Biochemist: The target is bacterial cyclic pyranopterin monophosphate synthase: MSIQSDDQPEKSTHLTHLDDHGNIHMVDVTDRPETVREAIAHGRVRMQAATLKLIENNQIAKGSVLEVAKIAGIMAAKQTPQIIPLCHPLPMTHIDLQFTIDSAAGLIFIEGRTRTNYKTGVDVEALTAVTVAALTIYDMCKGVDTTITLEQAYIAEKSGGKSGTVRFHPN

The starting minibinder is: GTVEELVKMQRGMVQATYDDFKPYLKSWSKEIKEILVEILKIYIGHIYPGNSLDARALRKELLENFRAKLFQ

A model of the two together, with the target as the first chain:
């Protein structure tokens, strides 16, 4: 993962979901201010060029693979606390997913964007959306392509927390 | 009261969900909209669970209103 060099990330030597006695707990956000918080997550799905053509031509099952993946990812993000046990429920005010097909690379790129006005960030929600959208693409296409790989899911950007806007690049 | 505040919050959550999909509805087929309705039914069950008559009535109202908006 590549991070801007002059903004050396602060590393915690303490796991935030463990208290001082080593017991699991949610992070306490009671005293934090509510701010506008955003996150951008990226992911990619690798597949054969022939499979990509079937997706582009709407030839896999009834309905568009990418439309179904958008529904699945957005709705999964709204249910993130039910999936990720120590994630705070929060009032997510916006989420969107965008897909880009790169036929030369054999890839579908997925970008998830989340926004809230709350006391904690929305990065887990963005990753949940991207991951579930990718899984949905895999599930709908696995009958015609046994080579599908779910690749790199990561937070590309987050903002509104203590550190301001932070950008990340995978290796 | 408490019930009225909870219902207002839950209506807001359903409205926010509609707003997230609204930009795409013109181009989506009836089949895709039906898939969204089925998934929304599950979501509404999570945000307002229970088997009381009031809970069932609210979930039915929320789903019917969402469906009406999708197929306008």
């Amino acid at each position: 993962m590549s991070i801007q060099s002059d903004d050396q990330p602060e590393k915690s030597t303490h796991l935030t979901h463990l208290d001082d006695h080593g017991n699991i707990h949610m992070v306490d956000v009671t005293d934090r201010p509510e701010t506008v918080r955003e996150a951008i997550a990226h992911g990619r799905v690798r597949m054969q060029a022939a499979t990509l053509k079937l997706i582009e031509n709407n030839q896999i099952a009834k309905g568009s693979v990418l439309e179904v993946a958008k529904i699945a990812g957005i709705m999964a993000a709204k249910q993130t606390p039910q999936i990720i046990p120590l994630c705070h429920p929060l009032p997510m005010t916006h989420i969107d997913l965008q897909f880009t097909i790169d036929s030369a690379a054999g890839l579908i790129f997925i970008e998830g964007r989340t926004r809230t006005n709350y006391k904690t960030g929305v990065d887990v929600e963005a990753l949940t959306a991207v991951t579930v959208a990718a899984l949905t693409i895999y599930d709908m296409c696995k009958g015609v392509d046994t080579t599908i790989t779910l690749e790199q899911a990561y937070i590309a950007e987050k903002s509104g927390g203590k550190s301001g806007t932070v950008r990340f690049h995978p290796n | 009261g408490t019930v009225e505040e909870l219902v207002k919050m839950q209506r807001g959550m359903v409205q926010a969900t509609y707003d997230d999909f609204k930009p795409y509805l013109k181009s989506w087929s009836k089949e895709i909209k039906e898939i969204l309705v089925e998934i929304l039914k599950i979501y509404i069950g999570h945000i307002y669970p229970g088997n009381s008559l009031d809970a069932r009535a609210l979930r039915k109202e929320l789903l019917e209103n969402f469906r009406a908006k999708l197929f306008q």

Structural biologist: The structures and binding effects here are all computed, and would need experiments to confirm them.

Biochemist: Does E to Y at position 31, with Y to E at position 43, make this a better binder?

Structural biologist: No, a far worse one is predicted, so the start remains our reference. On the binder's second helix, E31 has no steady partner, but Y43 rests against target M75, K78 and Q79. The variant cannot be placed reliably. Losing that ring is the likelier cause, though this step doesn't separate the edits.

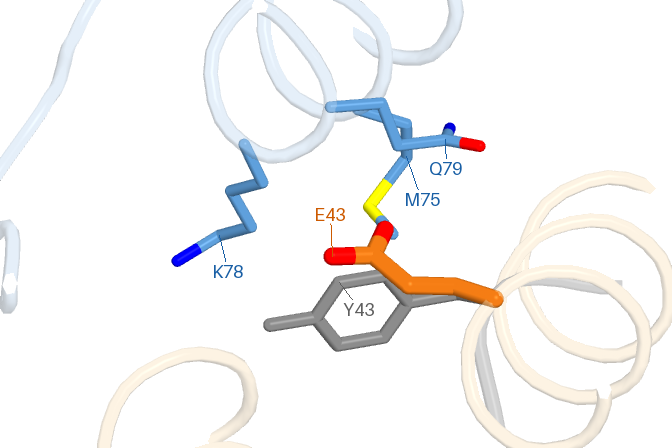
Y to E at position 43, with the old side chain gray, the new one orange, and target M75, K78 and Q79 blue. These views use one predicted model apiece and draw its polar contacts as dashes; the description keeps to bonds found in a majority of the models.

Biochemist: Could F to I at position 21, with I to Y at position 32, weaken the interaction?

Structural biologist: Yes, it is predicted to weaken it greatly. In the reference, F21 on the binder's first helix covers the target's hydrophobic I71, I74 and M75, while binder I32 meets target E67. The variant has no dependable pose. Lost aromatic surface or added bulk could be responsible.

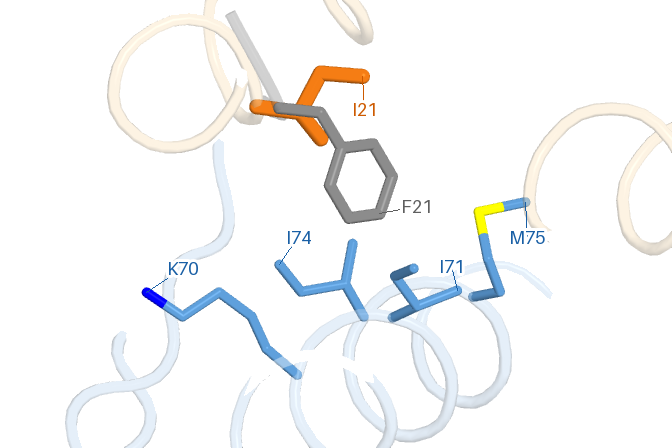
F to I at position 21, beside target K70, I71, I74 and M75.

Biochemist: Suppose Y to V at position 24 were introduced. What would happen?

Structural biologist: Predicted binding drops sharply. Y24, on the binder's first helix, hydrogen-bonds to target K70, D96 and Q98. Valine is short and has no polar group to offer them, which may be why the variant finds no convincing placement.

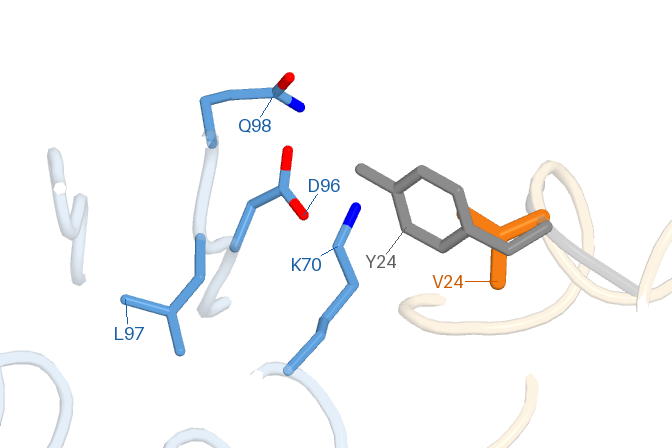
Y to V at position 24, near target K70, D96, L97 and Q98.

Biochemist: Does L to V at position 40 improve the binder?

Structural biologist: Yes, the predictions say it does, and this becomes the reference. L40 on the binder's second helix makes no consistent contact, whereas valine settles against target M75. The smaller hydrophobic side chain may fit more comfortably beside the methionine.

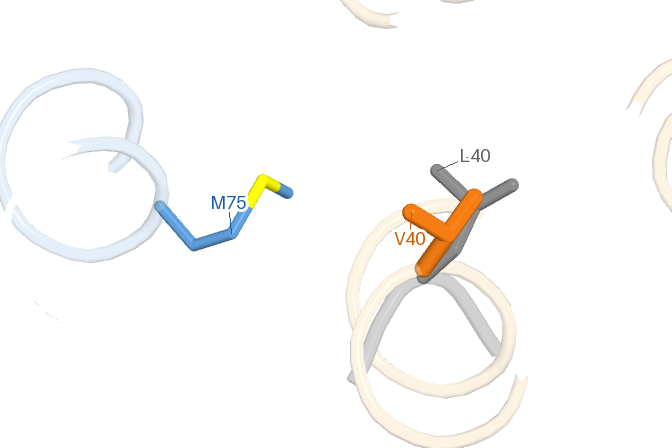
L to V at position 40, with target M75.

Biochemist: Could H to N at position 46 weaken binding?

Structural biologist: Unlikely; it is predicted to strengthen it, and the edit is kept. Farther along that helix, H46 only grazes target Q82, while asparagine hydrogen-bonds to target Q79. Its compact amide seems better suited to this polar spot.

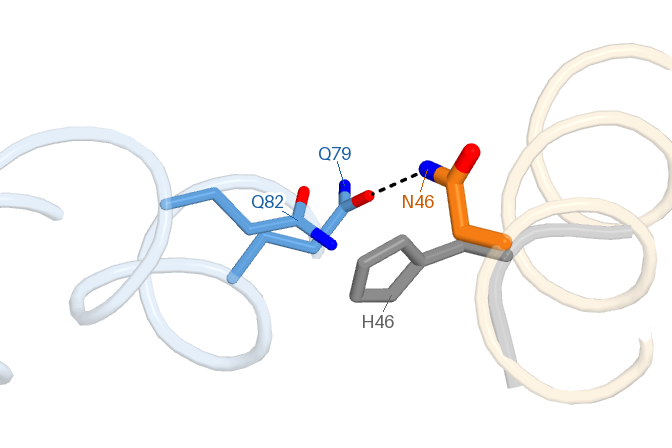
H to N at position 46, near target Q79 and Q82.

Biochemist: Suppose G to M at position 1 came with L to V at position 70. What then?

Structural biologist: Computed binding improves, and both edits join the reference. Neither the binder's starting loop position nor this third-helix position engages the target steadily, before or after. The contacts don't explain the gain, and neither edit can be credited alone.

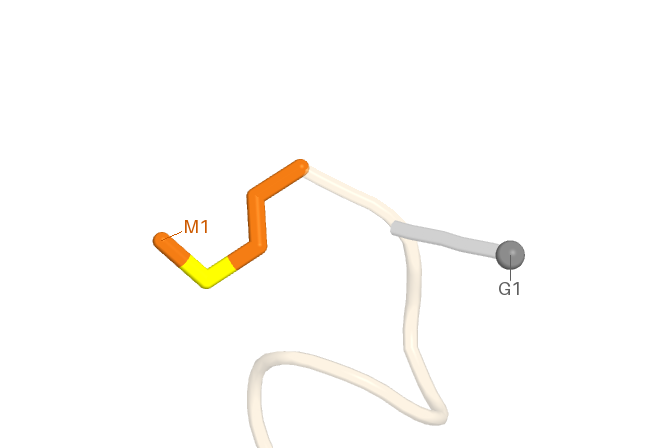
G to M at position 1, with no target residue close enough to draw.

Biochemist: Does Y to D at position 43 make a better binder?

Structural biologist: No, a far worse one in the predictions. Aspartate still touches target M75 and hydrogen-bonds to Q79, but loses the tyrosine's contact with target K78. Binder D20 also loses its hydrogen bond to the target's I95 backbone, and binder Y24 its bond to target K70. The ring may help seat the whole interface.

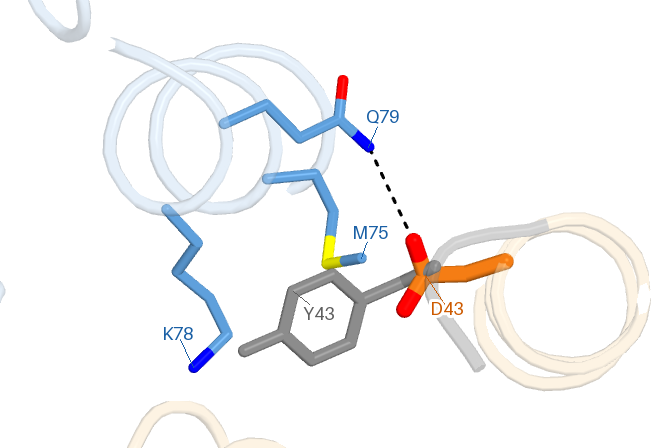
Y to D at position 43, beside target M75, K78 and Q79.

Biochemist: Could I to Q at position 39 weaken the interaction?

Structural biologist: Unlikely; modelled binding strengthens, making this the new reference. On the binder's second helix, I39 lies against target M75. Glutamine lies against target I71 instead, and binder I35 now joins it there. The benefit may come from closer packing around that isoleucine, as no new hydrogen bond to the target appears.

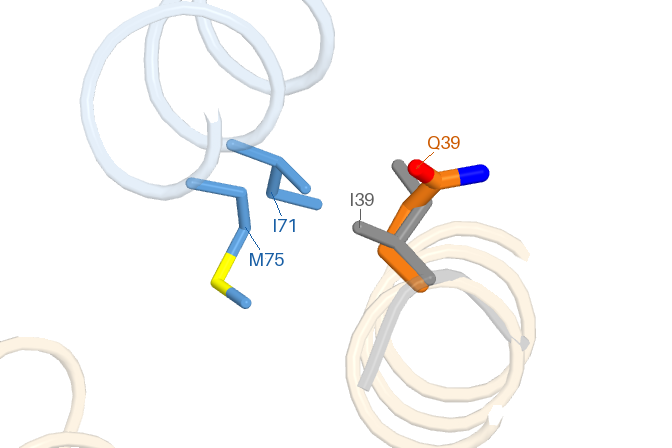
I to Q at position 39, with target I71 and M75.

Biochemist: Suppose the edit were Y to D at position 24. How would binding respond?

Structural biologist: Little change is predicted, so the reference keeps Y24. Aspartate trades the tyrosine's hydrogen bonds for a salt bridge to target K70, and binder D20 gains packing against target I95. The charge pairing plausibly compensates in a way valine cannot.

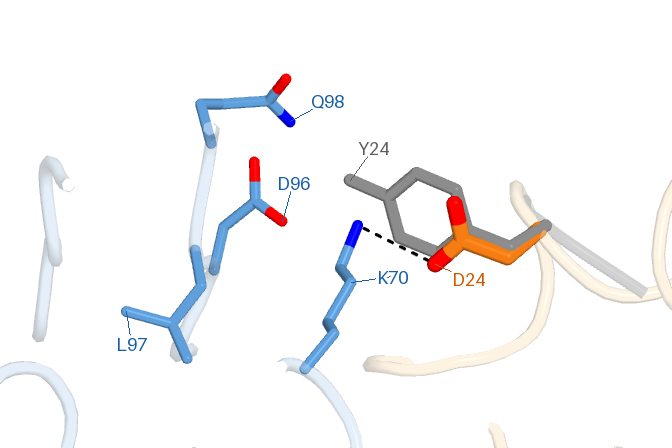
Y to D at position 24, near target K70, D96, L97 and Q98.

Biochemist: Does I to R at position 32 give a better binder?

Structural biologist: No, a worse one is predicted. On the binder's second helix, I32 simply leans on target E67. Arginine forms a salt bridge with it, touches target V68 and I71, and hydrogen-bonds to the target's K62 backbone. Those gains don't explain the decline; perhaps immobilizing a long charged side chain and stripping away its water costs more than they return.

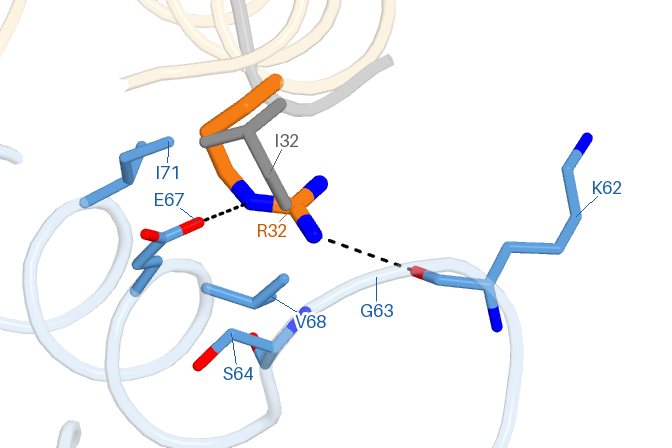
I to R at position 32, among target K62, E67, V68 and I71.

Biochemist: Could Y to K at position 43 weaken binding?

Structural biologist: Yes, a large loss is expected. Lysine still reaches target M75 and K78, but not Q79. Binder T17 loses target M75, and binder N46 loses its bond to target Q79. With either charge faring badly here, the site appears to prefer a broad, neutral ring.

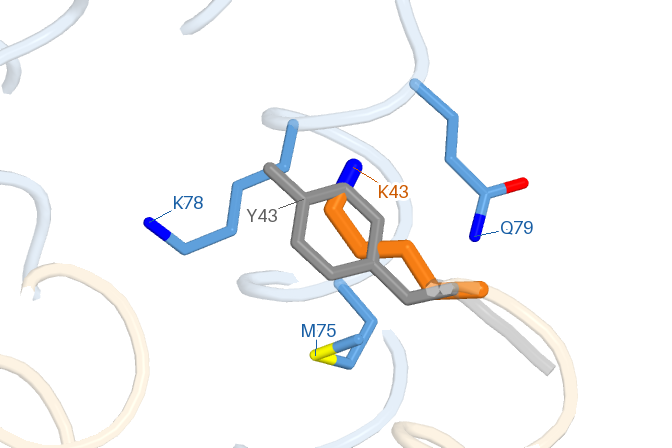
Y to K at position 43, beside target M75, K78 and Q79.

Biochemist: Suppose W to F at position 28 were introduced. What would happen?

Structural biologist: Probably little change in computed binding, and W28 stays. From this binder loop, either ring rests on target E67 and I71, although with phenylalanine binder I35 slips off target I71. A smaller aromatic seems sufficient.

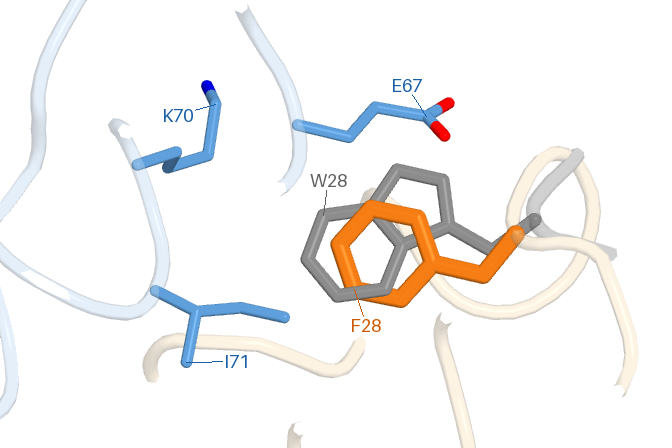
W to F at position 28, near target E67, K70 and I71.

Biochemist: Does D to N at position 20, with L to Q at position 36, improve the binder?

Structural biologist: No, it is predicted to be far worse, with no trustworthy pose. In the reference, D20 on the binder's first helix forms a salt bridge with target K78 and bonds to the target's I95 backbone, while L36 on its second helix meets target I71. This step removes a charge and makes a hydrophobic contact polar, and either could hurt.

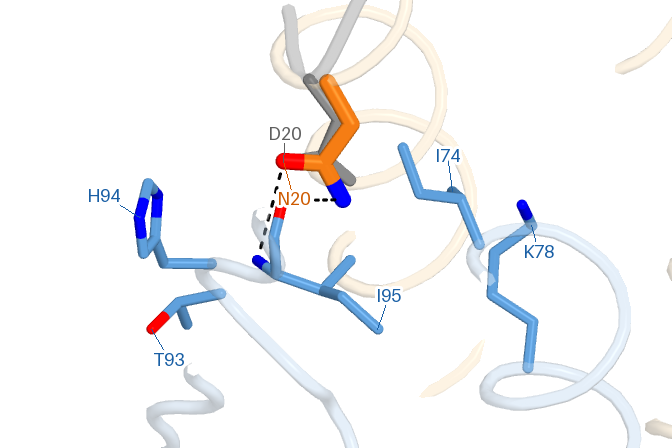
D to N at position 20, near target I74, K78, H94 and I95.

Biochemist: Could E to Y at position 31, with Q to W at position 39, weaken the interaction?

Structural biologist: Yes, the modelled interaction is weaker. Binder position 31 goes from brushing target K62 to brushing target A61 and S64. Tryptophan keeps the glutamine's contact with target I71 and adds M75. It may be too bulky there, but the two effects can't be separated.

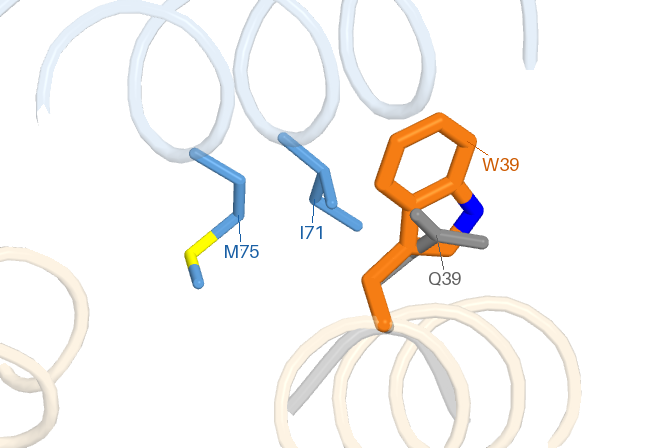
Q to W at position 39, with target I71 and M75.

Biochemist: Suppose we take D to E at position 19. What happens to binding?

Structural biologist: Hardly any change is predicted, and the reference stands. Neither acid engages the target from this spot on the binder's first helix, so the extra length presumably matters little.

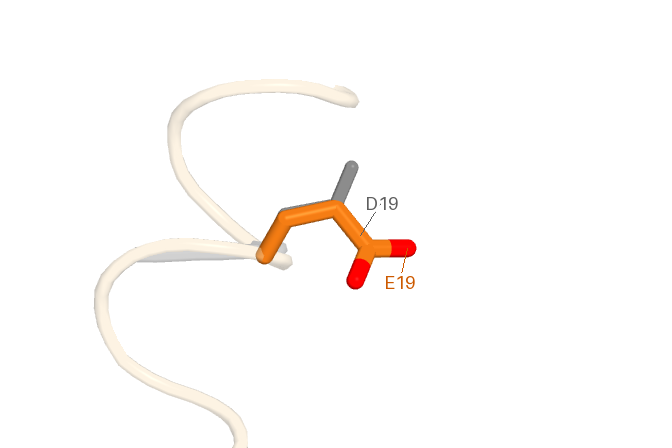
D to E at position 19, with no target residue near enough to show.

Biochemist: Does W to K at position 28 make a better binder?

Structural biologist: No, predicted binding is far worse. Lysine gains a salt bridge to target E67 but gives up target I71, and binder Y24 loses its hydrogen bond to target K70. Since phenylalanine is tolerated, hydrophobic cover seems to matter more here than charge pairing.

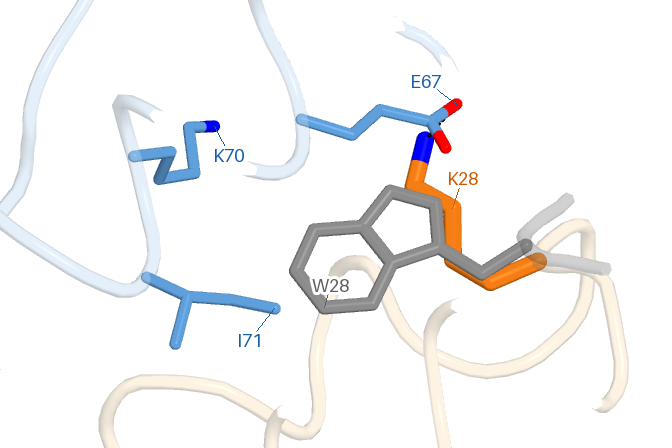
W to K at position 28, near target E67, K70 and I71.

Biochemist: Could N to E at position 65 weaken binding?

Structural biologist: Unlikely; it is expected to stay similar, and the edit isn't kept. Neither side chain holds a target contact from the binder's third helix. Binder N46 gains a hydrogen bond to target Q82, without evident benefit.

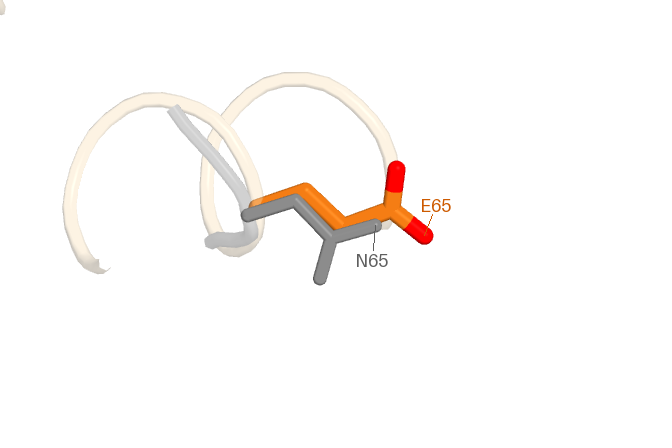
N to E at position 65, with no target residue close enough to draw.

Biochemist: Which design ranks best overall?

Structural biologist: The one combining G to M at position 1, I to Q at position 39, L to V at position 40, H to N at position 46 and L to V at position 70. It is predicted to bind far better than the start, with a confidently modelled interface.

Its sequence is: MTVEELVKMQRGMVQATYDDFKPYLKSWSKEIKEILVEQVKIYIGNIYPGNSLDARALRKELLENFRAKVFQ

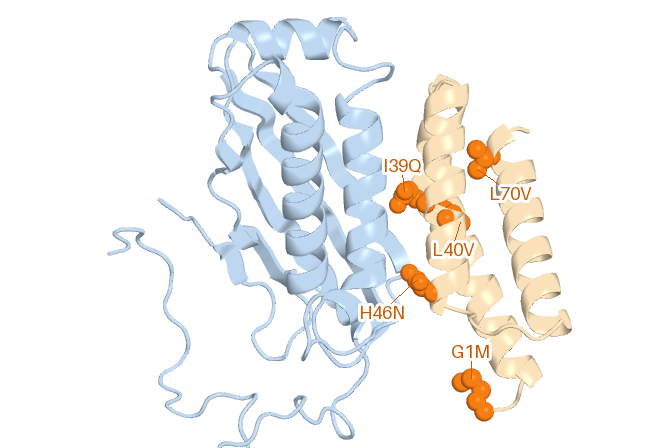
The final complex, with the target pale blue, the binder pale orange, and side chains that differ from the start as orange spheres.

Biochemist: What does this target want from a binder?

Structural biologist: The predictions favor hydrophobic cover over the target helix bearing I71, I74 and M75. The binder supplies it through F21, I35, L36, a small V40, an aromatic ring at position 28 and tyrosine at 43, with glutamine preferred to isoleucine at 39.

Around that patch they favor matched polar groups: binder T17 and D20 for target K78, binder N46 for target Q79, and tyrosine or aspartate at binder position 24 for target K70.

In the binder, they disfavor charge at 43, lysine at 28, arginine at 32 and valine at 24. In particular, avoid trading a hydrophobic side chain for a salt bridge to target E67, which lowers predicted binding at both positions where it occurs.